# An antibody against a bacterial dehydrogenase-like NAD-binding domain

A glutamate in a loop just beyond a helix stood out at this site, ringed by heavy-chain residues of the starting antibody Fv. It belonged to the target, a bacterial aspartate/homoserine dehydrogenase NAD-binding domain-containing protein. All structures and outcomes here were computed, and none was tested experimentally.

Target: MTEHNIAIVGLGRVGTVFLQRMLARREEGVNIVRVAQLSKTDGLKMAEEAGLPTGTIDDIVAEGSGVDVIFDLTGSPDVRQQLREKLAAAGNRHTVIAPESIARLMWTLMETGEDLPEVHAAGGY

Starting Fv: VH: QVQLVESGGGVVKPGGSLRVSCVVSGFTFSKRDMHWVRQAPGKGLEWVSSIDNKGKFTNYAESVKGRFTISRDNAKNSLYLQMNSLRAEDTAVYYCARRDRRSSPSLAFDPWGQGTLVTVSS VL: QAVVTQPPSVSGAPGQRVIISCTGSGSNILEENPVHWYQQLPGTAPKLLIYGNNKRPSGVPDRFSGSKSGTSASLAITGLQAEDEADYYCQSVDLILRAVFGGGTKLTVL

Backbone model:
């Protein structure tokens, strides 16, 4: 089985809803490796209730190439820069930092998902 | 041709235990999350429990947490609900339901089984 | 605790339009999460009628429609028919993916 190993940084309003949607996709191969948040939020409570590992940006970087994508949902240029620097210092060329715009694009696609295409009838996309 | 067939309901005394089962066909059971939803006579629908496709993650309504255990056997296409320390308020028709995937978060239910009646009575 | 409320009953004459409301209280549950609707005919299991606020599964007539705005959602039934007499439930989800059902609305066709 191929899993998509993700980490989420920032559990404000956007990050919390994104985490909920990713929890709903675990049956489809989404594996949430770790979540980082500095303050107590509903999203942090949610992550803890779901039994997800929580921690810092350093904890996420320490997972190495075990993380495919880090979703940076903080809106902070400083956080984005720290992630880039820490990944570079670790020699990690595997892990991709995804900005909020990518998370929102994925959201749009997930919210408009369809049944299996009509494979037994001519289908579109 | 998708079918969900519940069984194992019956009459049980308060404090007793009962296991209800749901046998499925017409889809790849091992790829789908499953749920139990109940309906007390003359009352509305109440979500009870969920289990992911691999049986790794479970969740429960507060009213049943600690007393009920959801489980699955993917080789037998079967979903189970072990109900312990039963109370009068657990009297209900118990439906198994498949989590729908067509929207996110997709916690719509399609299809539902016919239900099995559990009566907790002294 | 997320709570979803519905009127206990609505009625209409054949051919009329009825609307069944669904309101979330004390939270953003309906603002951030989709609402689904079920029809339960007497003595039967619930059937998915509307999913994702406004989408119809195959086989559901287009006289059934759903909408959502803010903390409120609606099921509209036009061209009311005798066989529409049933209980209708709305449903959403809380932050930890537990389903939350409304109390149900009994539709009577006069």
């Amino acid at each position: 089985m191929t899993e998509h190993n993700i980490a989420i940084v920032g559990l404000g309003r956007v990050g919390t809803v994104f985490l909920q949607r990713m929890l709903a996709r675990r049956e489809e191969g989404v594996n949430i490796v770790r979540v980082a948040q500095l303050s107590k939020t509903d999203g942090l409570k949610m992550a803890e209730e779901a039994g997800l590992p929580t921690g810092t940006i350093d904890d996420i970087v320490a997972e190495g190439s075990g993380v495919d994508v880090i979703f940076d949902l903080t809106g902070s240029p400083d956080v984005r820069q720290q992630l880039r620097e820490k990944l570079a210092a670790a020699g990690n060329r595997h892990t991709v930092i995804a900005p909020e715009s990518i998370a929102r694009l994925m959201w749009t696609l997930m919210e408009t998902g369809e049944d299996l295409p009509e494979v037994h009838a001519a289908g579109g996309y | 041709q998708v079918q969900l067939v519940e069984s194992g309901g019956g009459v049980v005394k308060p404090g007793g235990s009962l296991r209800v089962s749901c046998v499925v066909s017409g889809f790849t059971f091992s790829k789908r999350d499953m749920h139990w939803v109940r309906q007390a006579p003359g009352k509305g629908l109440e979500w009870v429990s969920s289990i992911d496709n691999k049986g790794k993650f479970t969740n429960y309504a507060e009213s049943v947490k600690g007393r009920f255990t959801i489980s699955r056997d993917n080789a037998k296409n079967s979903l189970y609900l072990q109900m312990n320390s039963l109370r009068a308020e657990d009297t209900a028709v118990y439906y198994c339901a498949r989590r729908d995937r067509r929207s996110s978060p997709s916690l719509a239910f399609d299809p539902w089984g016919q239900g099995t009646l559990v009566t907790v009575s002294s | 605790q997320a709570v979803v409320t519905q009127p206990p009953s609505v009625s209409g004459a054949p051919g009329q339009r009825v609307i069944i409301s669904c309101t979330g209280s004390g939270s953003n549950i309906l603002e951030e999460n989709p609402v689904h609707w079920y029809q339960q005919l007497p003595g039967t299991a619930p059937k998915l009628l509307i999913y994702g606020n406004n989408k119809r599964p195959s086989g559901v007539p287009d006289r059934f429609s759903g909408s959502k705005s803010g903390t409120s959602a609606s099921l509209a039934i036009t061209g009311l028919q005798a066989e529409d007499e049933a209980d209708y439930y709305c449903q959403s989800v809380d932050l930890i993916l537990r389903a939350v059902f409304g109390g149900g609305t009994k539709l009577t066709v006069l």

Antibody residues carry H: or L: for the heavy or light chain, and target residues, such as that glutamate, E27, have no prefix. Numbering is sequential along each chain. Each variant was built on the template, the best design up to that point.

## The helix face and the E27 loop

L:L97Y replaced a CDR-L3 leucine that lay against Q20, L23 and A24 on the helix. It appeared to impair predicted binding. The Fv no longer had a reliable placement, perhaps because the ring was too bulky for that surface.

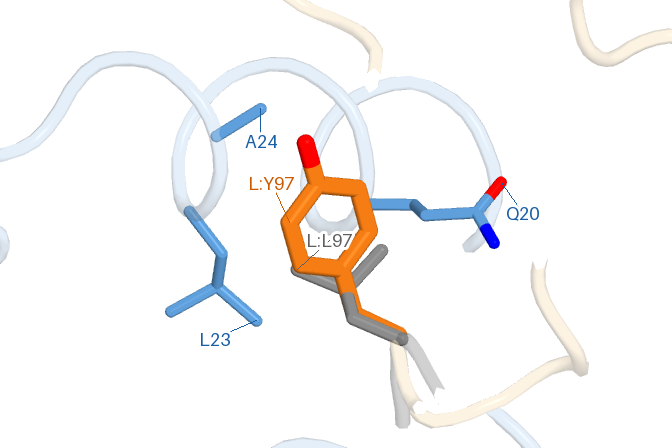
L:L97Y beside Q20, L23 and A24, with the old side chain gray, the new one orange and target residues blue. In every panel, a dashed line is a polar contact in that particular model; the text goes by what most predictions agree on, which may be fewer bonds.

H:D33E lengthened a CDR-H1 aspartate that made a backbone hydrogen bond to E27 while holding its own negative charge close by. The prediction put it about level with the template, which stayed. Both the bond and the pairing of like charges persisted.

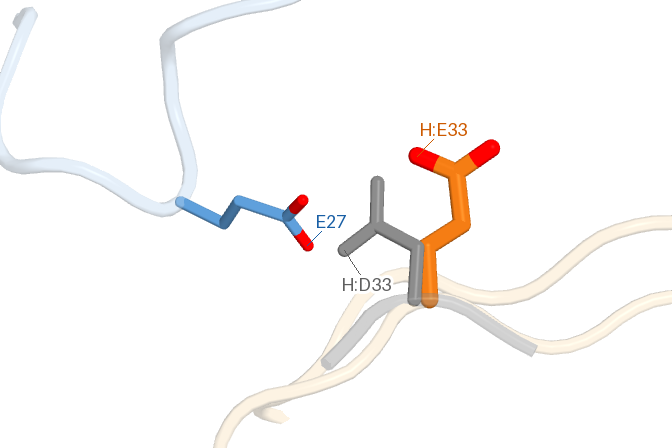
H:D33E beside E27.

H:D33S exchanged that same aspartate for a small, neutral residue. Modelled binding improved, and this became the template. Serine hydrogen-bonded to E27, and since glutamate had not helped, relief of charge repulsion was the likely reason.

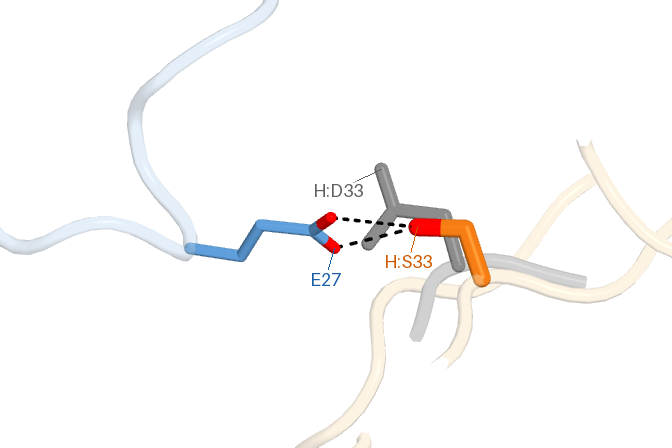
H:D33S beside E27.

## The light-chain rim and the third CDRs

L:P34S and L:N53Y altered residues in CDR-L1 and CDR-L2 that had no consistent contact with the target. The calculation flagged a possible loss of affinity and gave no dependable complex. The contacts did not explain why.

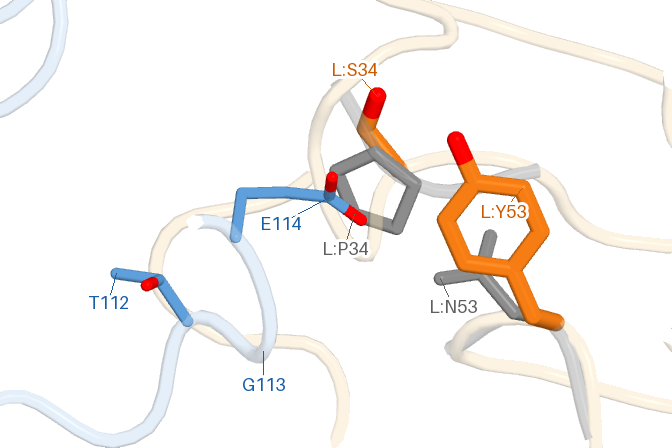
L:P34S and L:N53Y laid onto the earlier pose, near T112, G113 and E114.

H:R99K changed a CDR-H3 arginine hydrogen-bonded to the A24 backbone, and L:L97K changed the leucine on the helix. With both, the Fv would be expected to bind far worse. Its placement became uncertain. A charge on the L23 and A24 patch was plausibly costly, though losing the arginine may also have mattered.

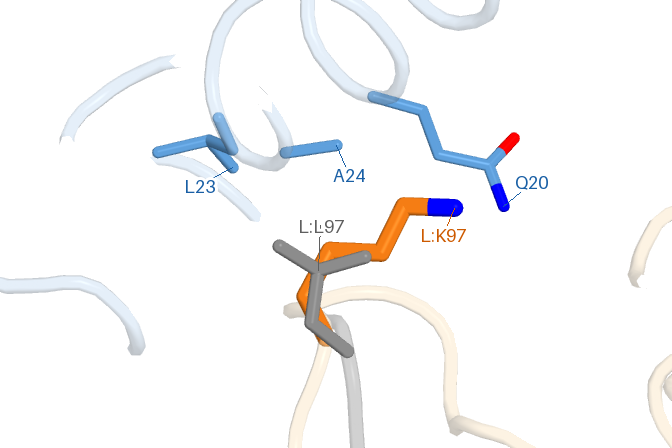
L:L97K beside Q20, L23 and A24.

L:D94S, at a CDR-L3 residue whose backbone bonded to Q20, came with L:L97R at the same leucine. The pair appeared to weaken predicted binding severely. No clear binding mode emerged, and arginine probably suited the nonpolar patch as poorly as lysine.

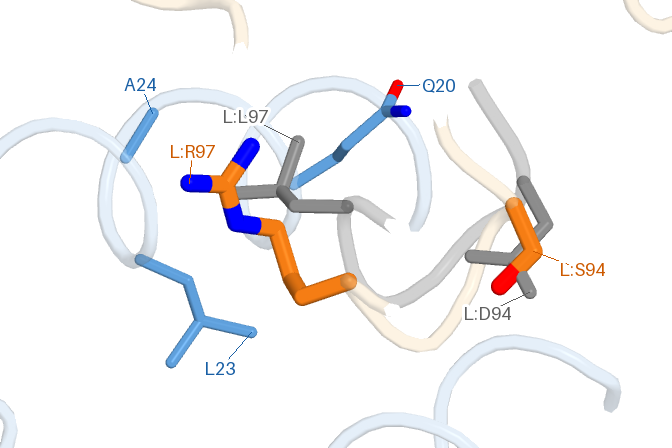
L:L97R and L:D94S near Q20, L23 and A24.

L:L95G removed a side chain resting on T16 and M46, while L:L97I swapped the helix-facing leucine for its isomer. The prediction fell far below the template, without a settled complex. Glycine may have cost packing and loosened CDR-L3, or isoleucine's branching near the backbone may have fitted badly.

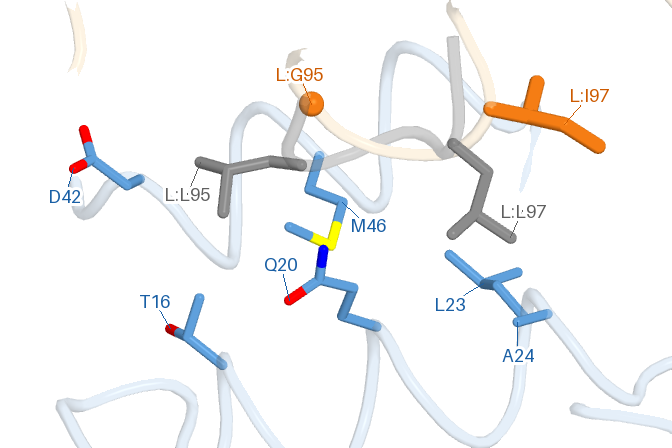
L:L95G and L:L97I among T16, Q20, L23, A24 and M46.

## The two ends of the helix

H:N53R replaced a CDR-H2 asparagine lying against E27, alongside L:D94S at the Q20 contact. Computed binding worsened. The arginine only grazed E27 and E28, suggesting lost packing with no salt bridge in return. The serine kept the backbone bond to Q20, which cast suspicion on L:L97R in the earlier pair.

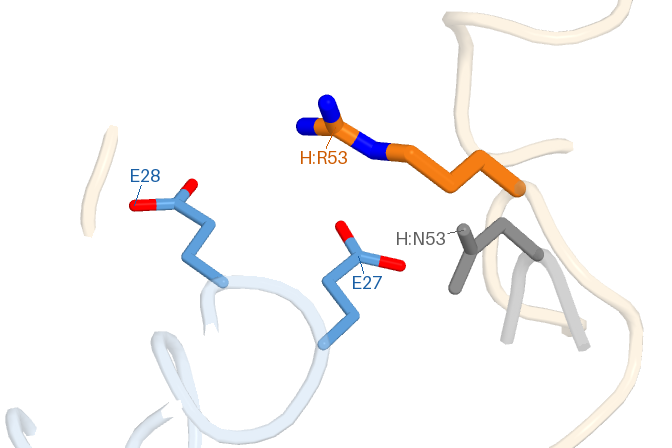
H:N53R near E27 and E28.

H:P105W enlarged a CDR-H3 proline touching R21. With it, L:E32I replaced a CDR-L1 glutamate that formed a salt bridge with R13, touched V17 and bonded through its backbone to R21. The prediction pointed to a gain in affinity, and both mutations entered the template.

The Fv shifted, with tryptophan against R21 and T112 and a new hydrogen bond from H:S104 to R25. Isoleucine kept the V17 and R21 contacts. Added nonpolar packing may have outweighed the lost salt bridge, but neither mutation was tested alone.

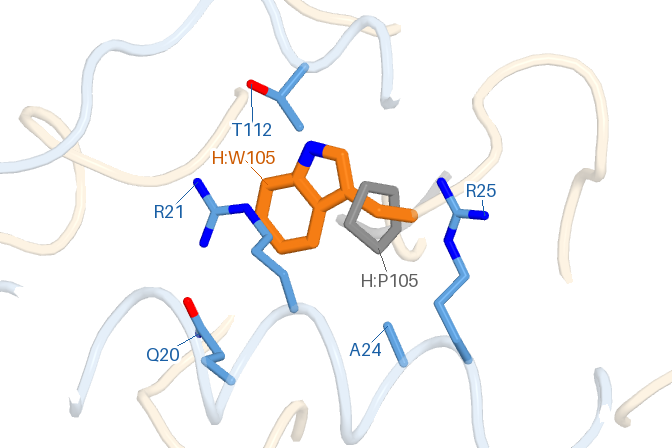
H:P105W among Q20, R21, A24, R25 and T112.

## Around A24, R26 and E27

H:S33R replaced the serine bonded to E27, and H:R99S removed an arginine that now both bonded to the A24 backbone and paired with E27. An Fv carrying both would be expected to bind less well. H:R33 took over those two interactions, H:D52 met E27, and H:S99 made no lasting contact. Apparently the same interactions made from another position were not equivalent.

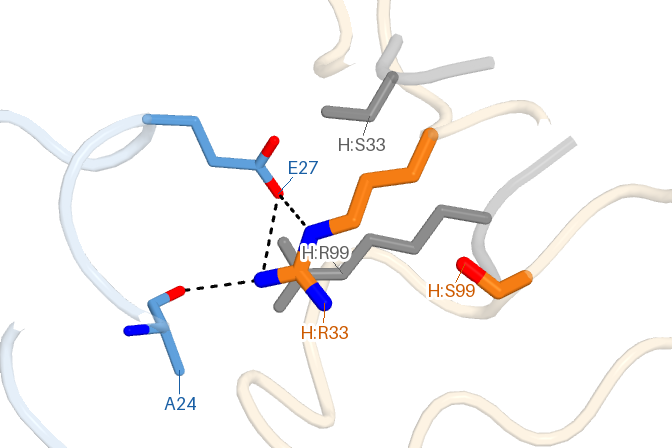
H:S33R and H:R99S beside A24 and E27.

L:N33E changed a CDR-L1 asparagine hydrogen-bonded to Q20, and L:L97F changed the leucine on Q20, L23 and A24. Together they appeared to damage modelled binding badly. There was no trustworthy placement to inspect. As with tyrosine, the ring may have crowded the helix, and the new charge could have added to the cost.

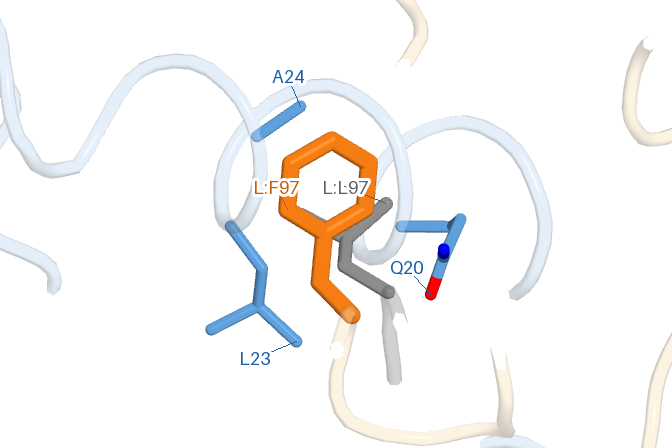
L:L97F beside Q20, L23 and A24.

H:N53Y replaced an asparagine by now only brushing E27, and H:R99Y replaced the arginine holding A24 and E27. The calculation placed this variant far beneath the template. H:Y53 lay against E27 and bonded to its backbone, and L:E31 paired with R13, but H:Y99 had no stable contact. Losing the arginine probably outweighed those additions.

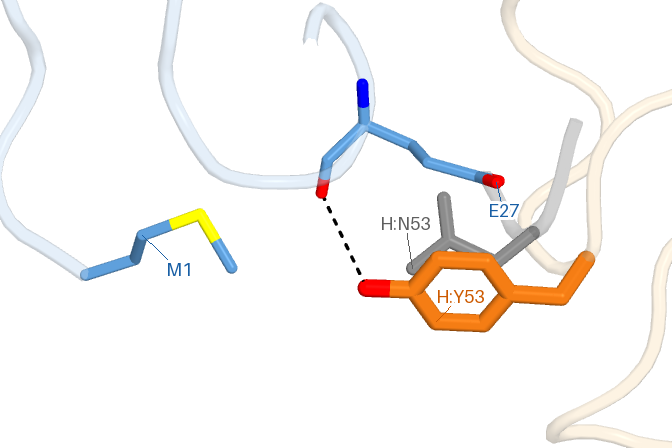
H:N53Y near M1 and E27.

H:F57S removed a CDR-H2 ring resting on R26, while L:L97H replaced the leucine on the helix. Predicted binding worsened sharply, and the complex was poorly defined. Both mutations traded nonpolar side chains for polar ones, so either could have been responsible.

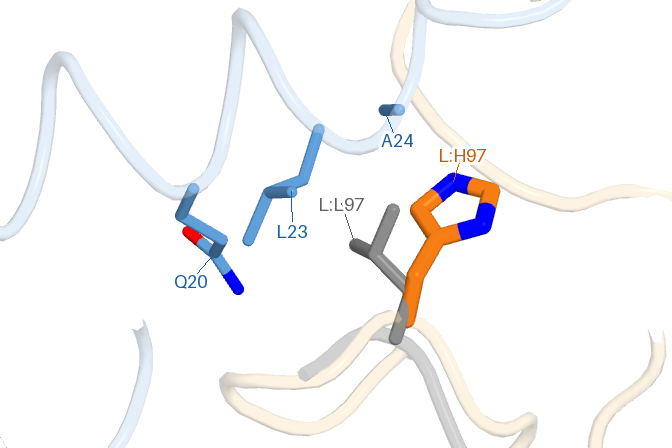
L:L97H beside Q20, L23 and A24.

H:S33W replaced the serine bonded to E27, and H:D52G removed a CDR-H2 aspartate with no regular target contact. The calculation signalled a possible affinity gain, and both were carried forward.

Tryptophan lay against R26 and E28 and bonded to the R26 backbone. Glycine scarcely reached E27, but H:N53, H:K54 and H:G55 all gained hydrogen bonds to that residue. The H:R99 salt bridge to E27 and a bond from H:S104 to R25 were lost. Removing the aspartate may have let E27 settle against CDR-H2 while the indole filled the space alongside.

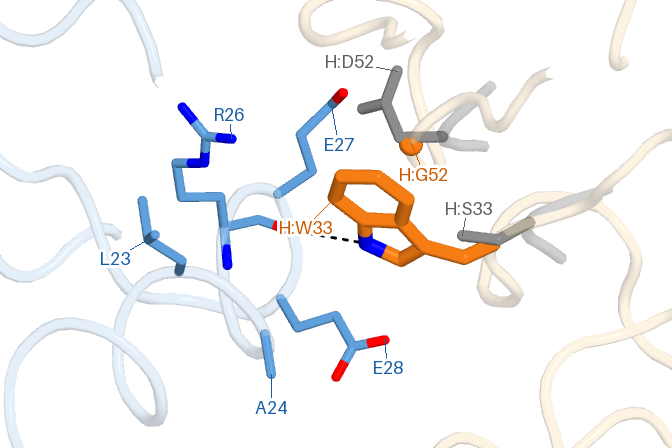
H:S33W and H:D52G among L23, A24, R26, E27 and E28.

## R25 and the M46 helix

H:G55S changed a glycine whose backbone bonded to E27, and H:S104R changed a CDR-H3 serine bonded to R25 and the M110 backbone. With these, the Fv would be expected to bind better, and it became the template.

The mutated residues did not explain this, since H:S55 hardly touched E27 and H:R104 sat near the like-charged R25. Elsewhere, H:W105 gained packing against R25 and M110, and L:N33 bonded to R21. That may have compensated for losing H:W33 packing on E28 and the salt bridges from H:R101 to E28 and L:R98 to E49.

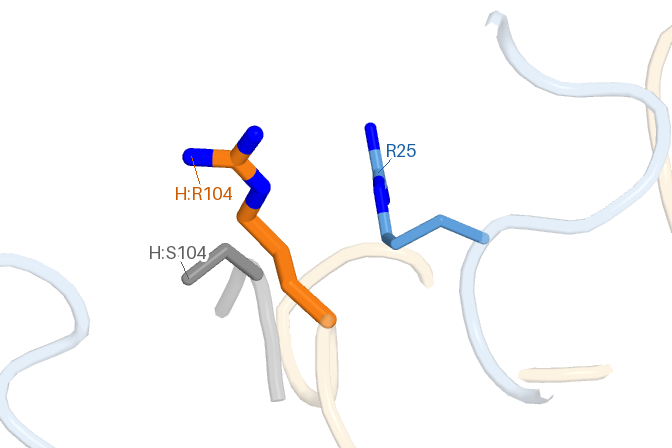
H:S104R near R25, with the old binder laid onto the new pose.

H:K56R altered a lysine that touched E27 and bonded to it through the backbone, while L:I96Y replaced an isoleucine seated on M46, E49 and A50. The pair appeared to reduce predicted binding greatly. Arginine kept the E27 contacts, whereas tyrosine traded A50 for K45. L:P34 and L:L95 picked up E114 and D42 respectively, but H:W33 lost its R26 bond and H:F57 its packing on R26 and E27. The larger ring may have tilted the Fv away from the loop.

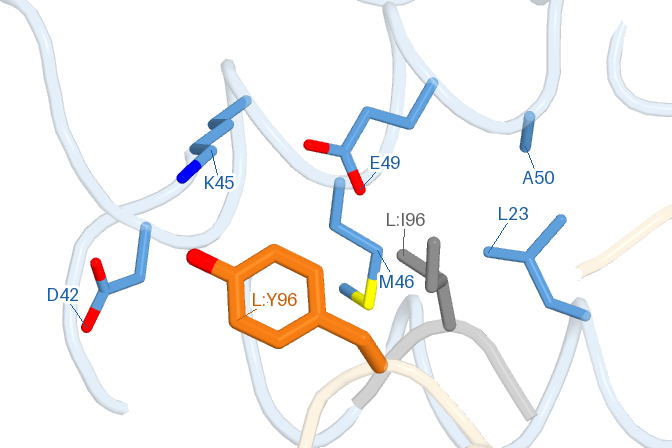
L:I96Y among L23, D42, K45, M46, E49 and A50.

## The whole interface

The best design carried H:D33W, H:D52G, H:G55S, H:S104R, H:P105W and L:E32I. It was predicted to bind far better than the start, with a confidently modelled interface.

Final Fv: VH: QVQLVESGGGVVKPGGSLRVSCVVSGFTFSKRWMHWVRQAPGKGLEWVSSIGNKSKFTNYAESVKGRFTISRDNAKNSLYLQMNSLRAEDTAVYYCARRDRRSRWSLAFDPWGQGTLVTVSS VL: QAVVTQPPSVSGAPGQRVIISCTGSGSNILEINPVHWYQQLPGTAPKLLIYGNNKRPSGVPDRFSGSKSGTSASLAITGLQAEDEADYYCQSVDLILRAVFGGGTKLTVL

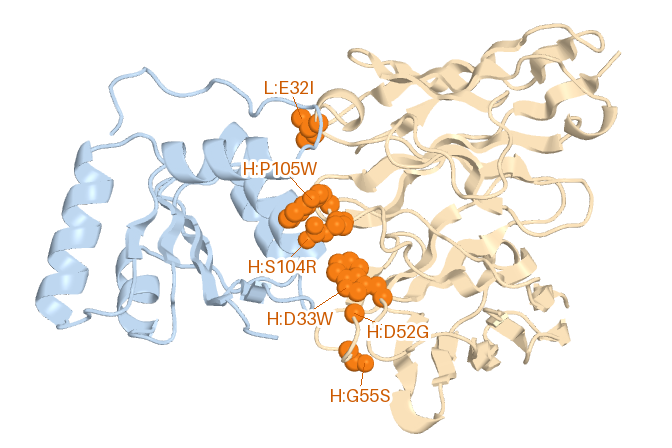
The final complex, with the target pale blue, the binder pale orange and side chains that differ from the start as orange spheres.

On the helices, the predictions favored aliphatic side chains: L:I32 on V17, L:L95 and L:I96 around M46, and L:L97 on Q20, L23 and A24. Every variant lacking that last leucine fared worse, although only tyrosine was tried alone. L:N33 and the L:D94 backbone supplied hydrogen bonds to Q20, and a broad aromatic at H:105 covered R21, R25 and M110.

At the acidic loop, they favored a neutral residue at H:33, best as tryptophan paired with glycine at H:52, along with CDR-H2 backbone bonds to E27 and the H:F57 ring against R26. They also favored keeping arginine at H:99, which finally linked the A24 backbone and E28. They argued against acidic side chains beside E27, and against rings, charges or glycine in place of the aliphatic residues of CDR-L3.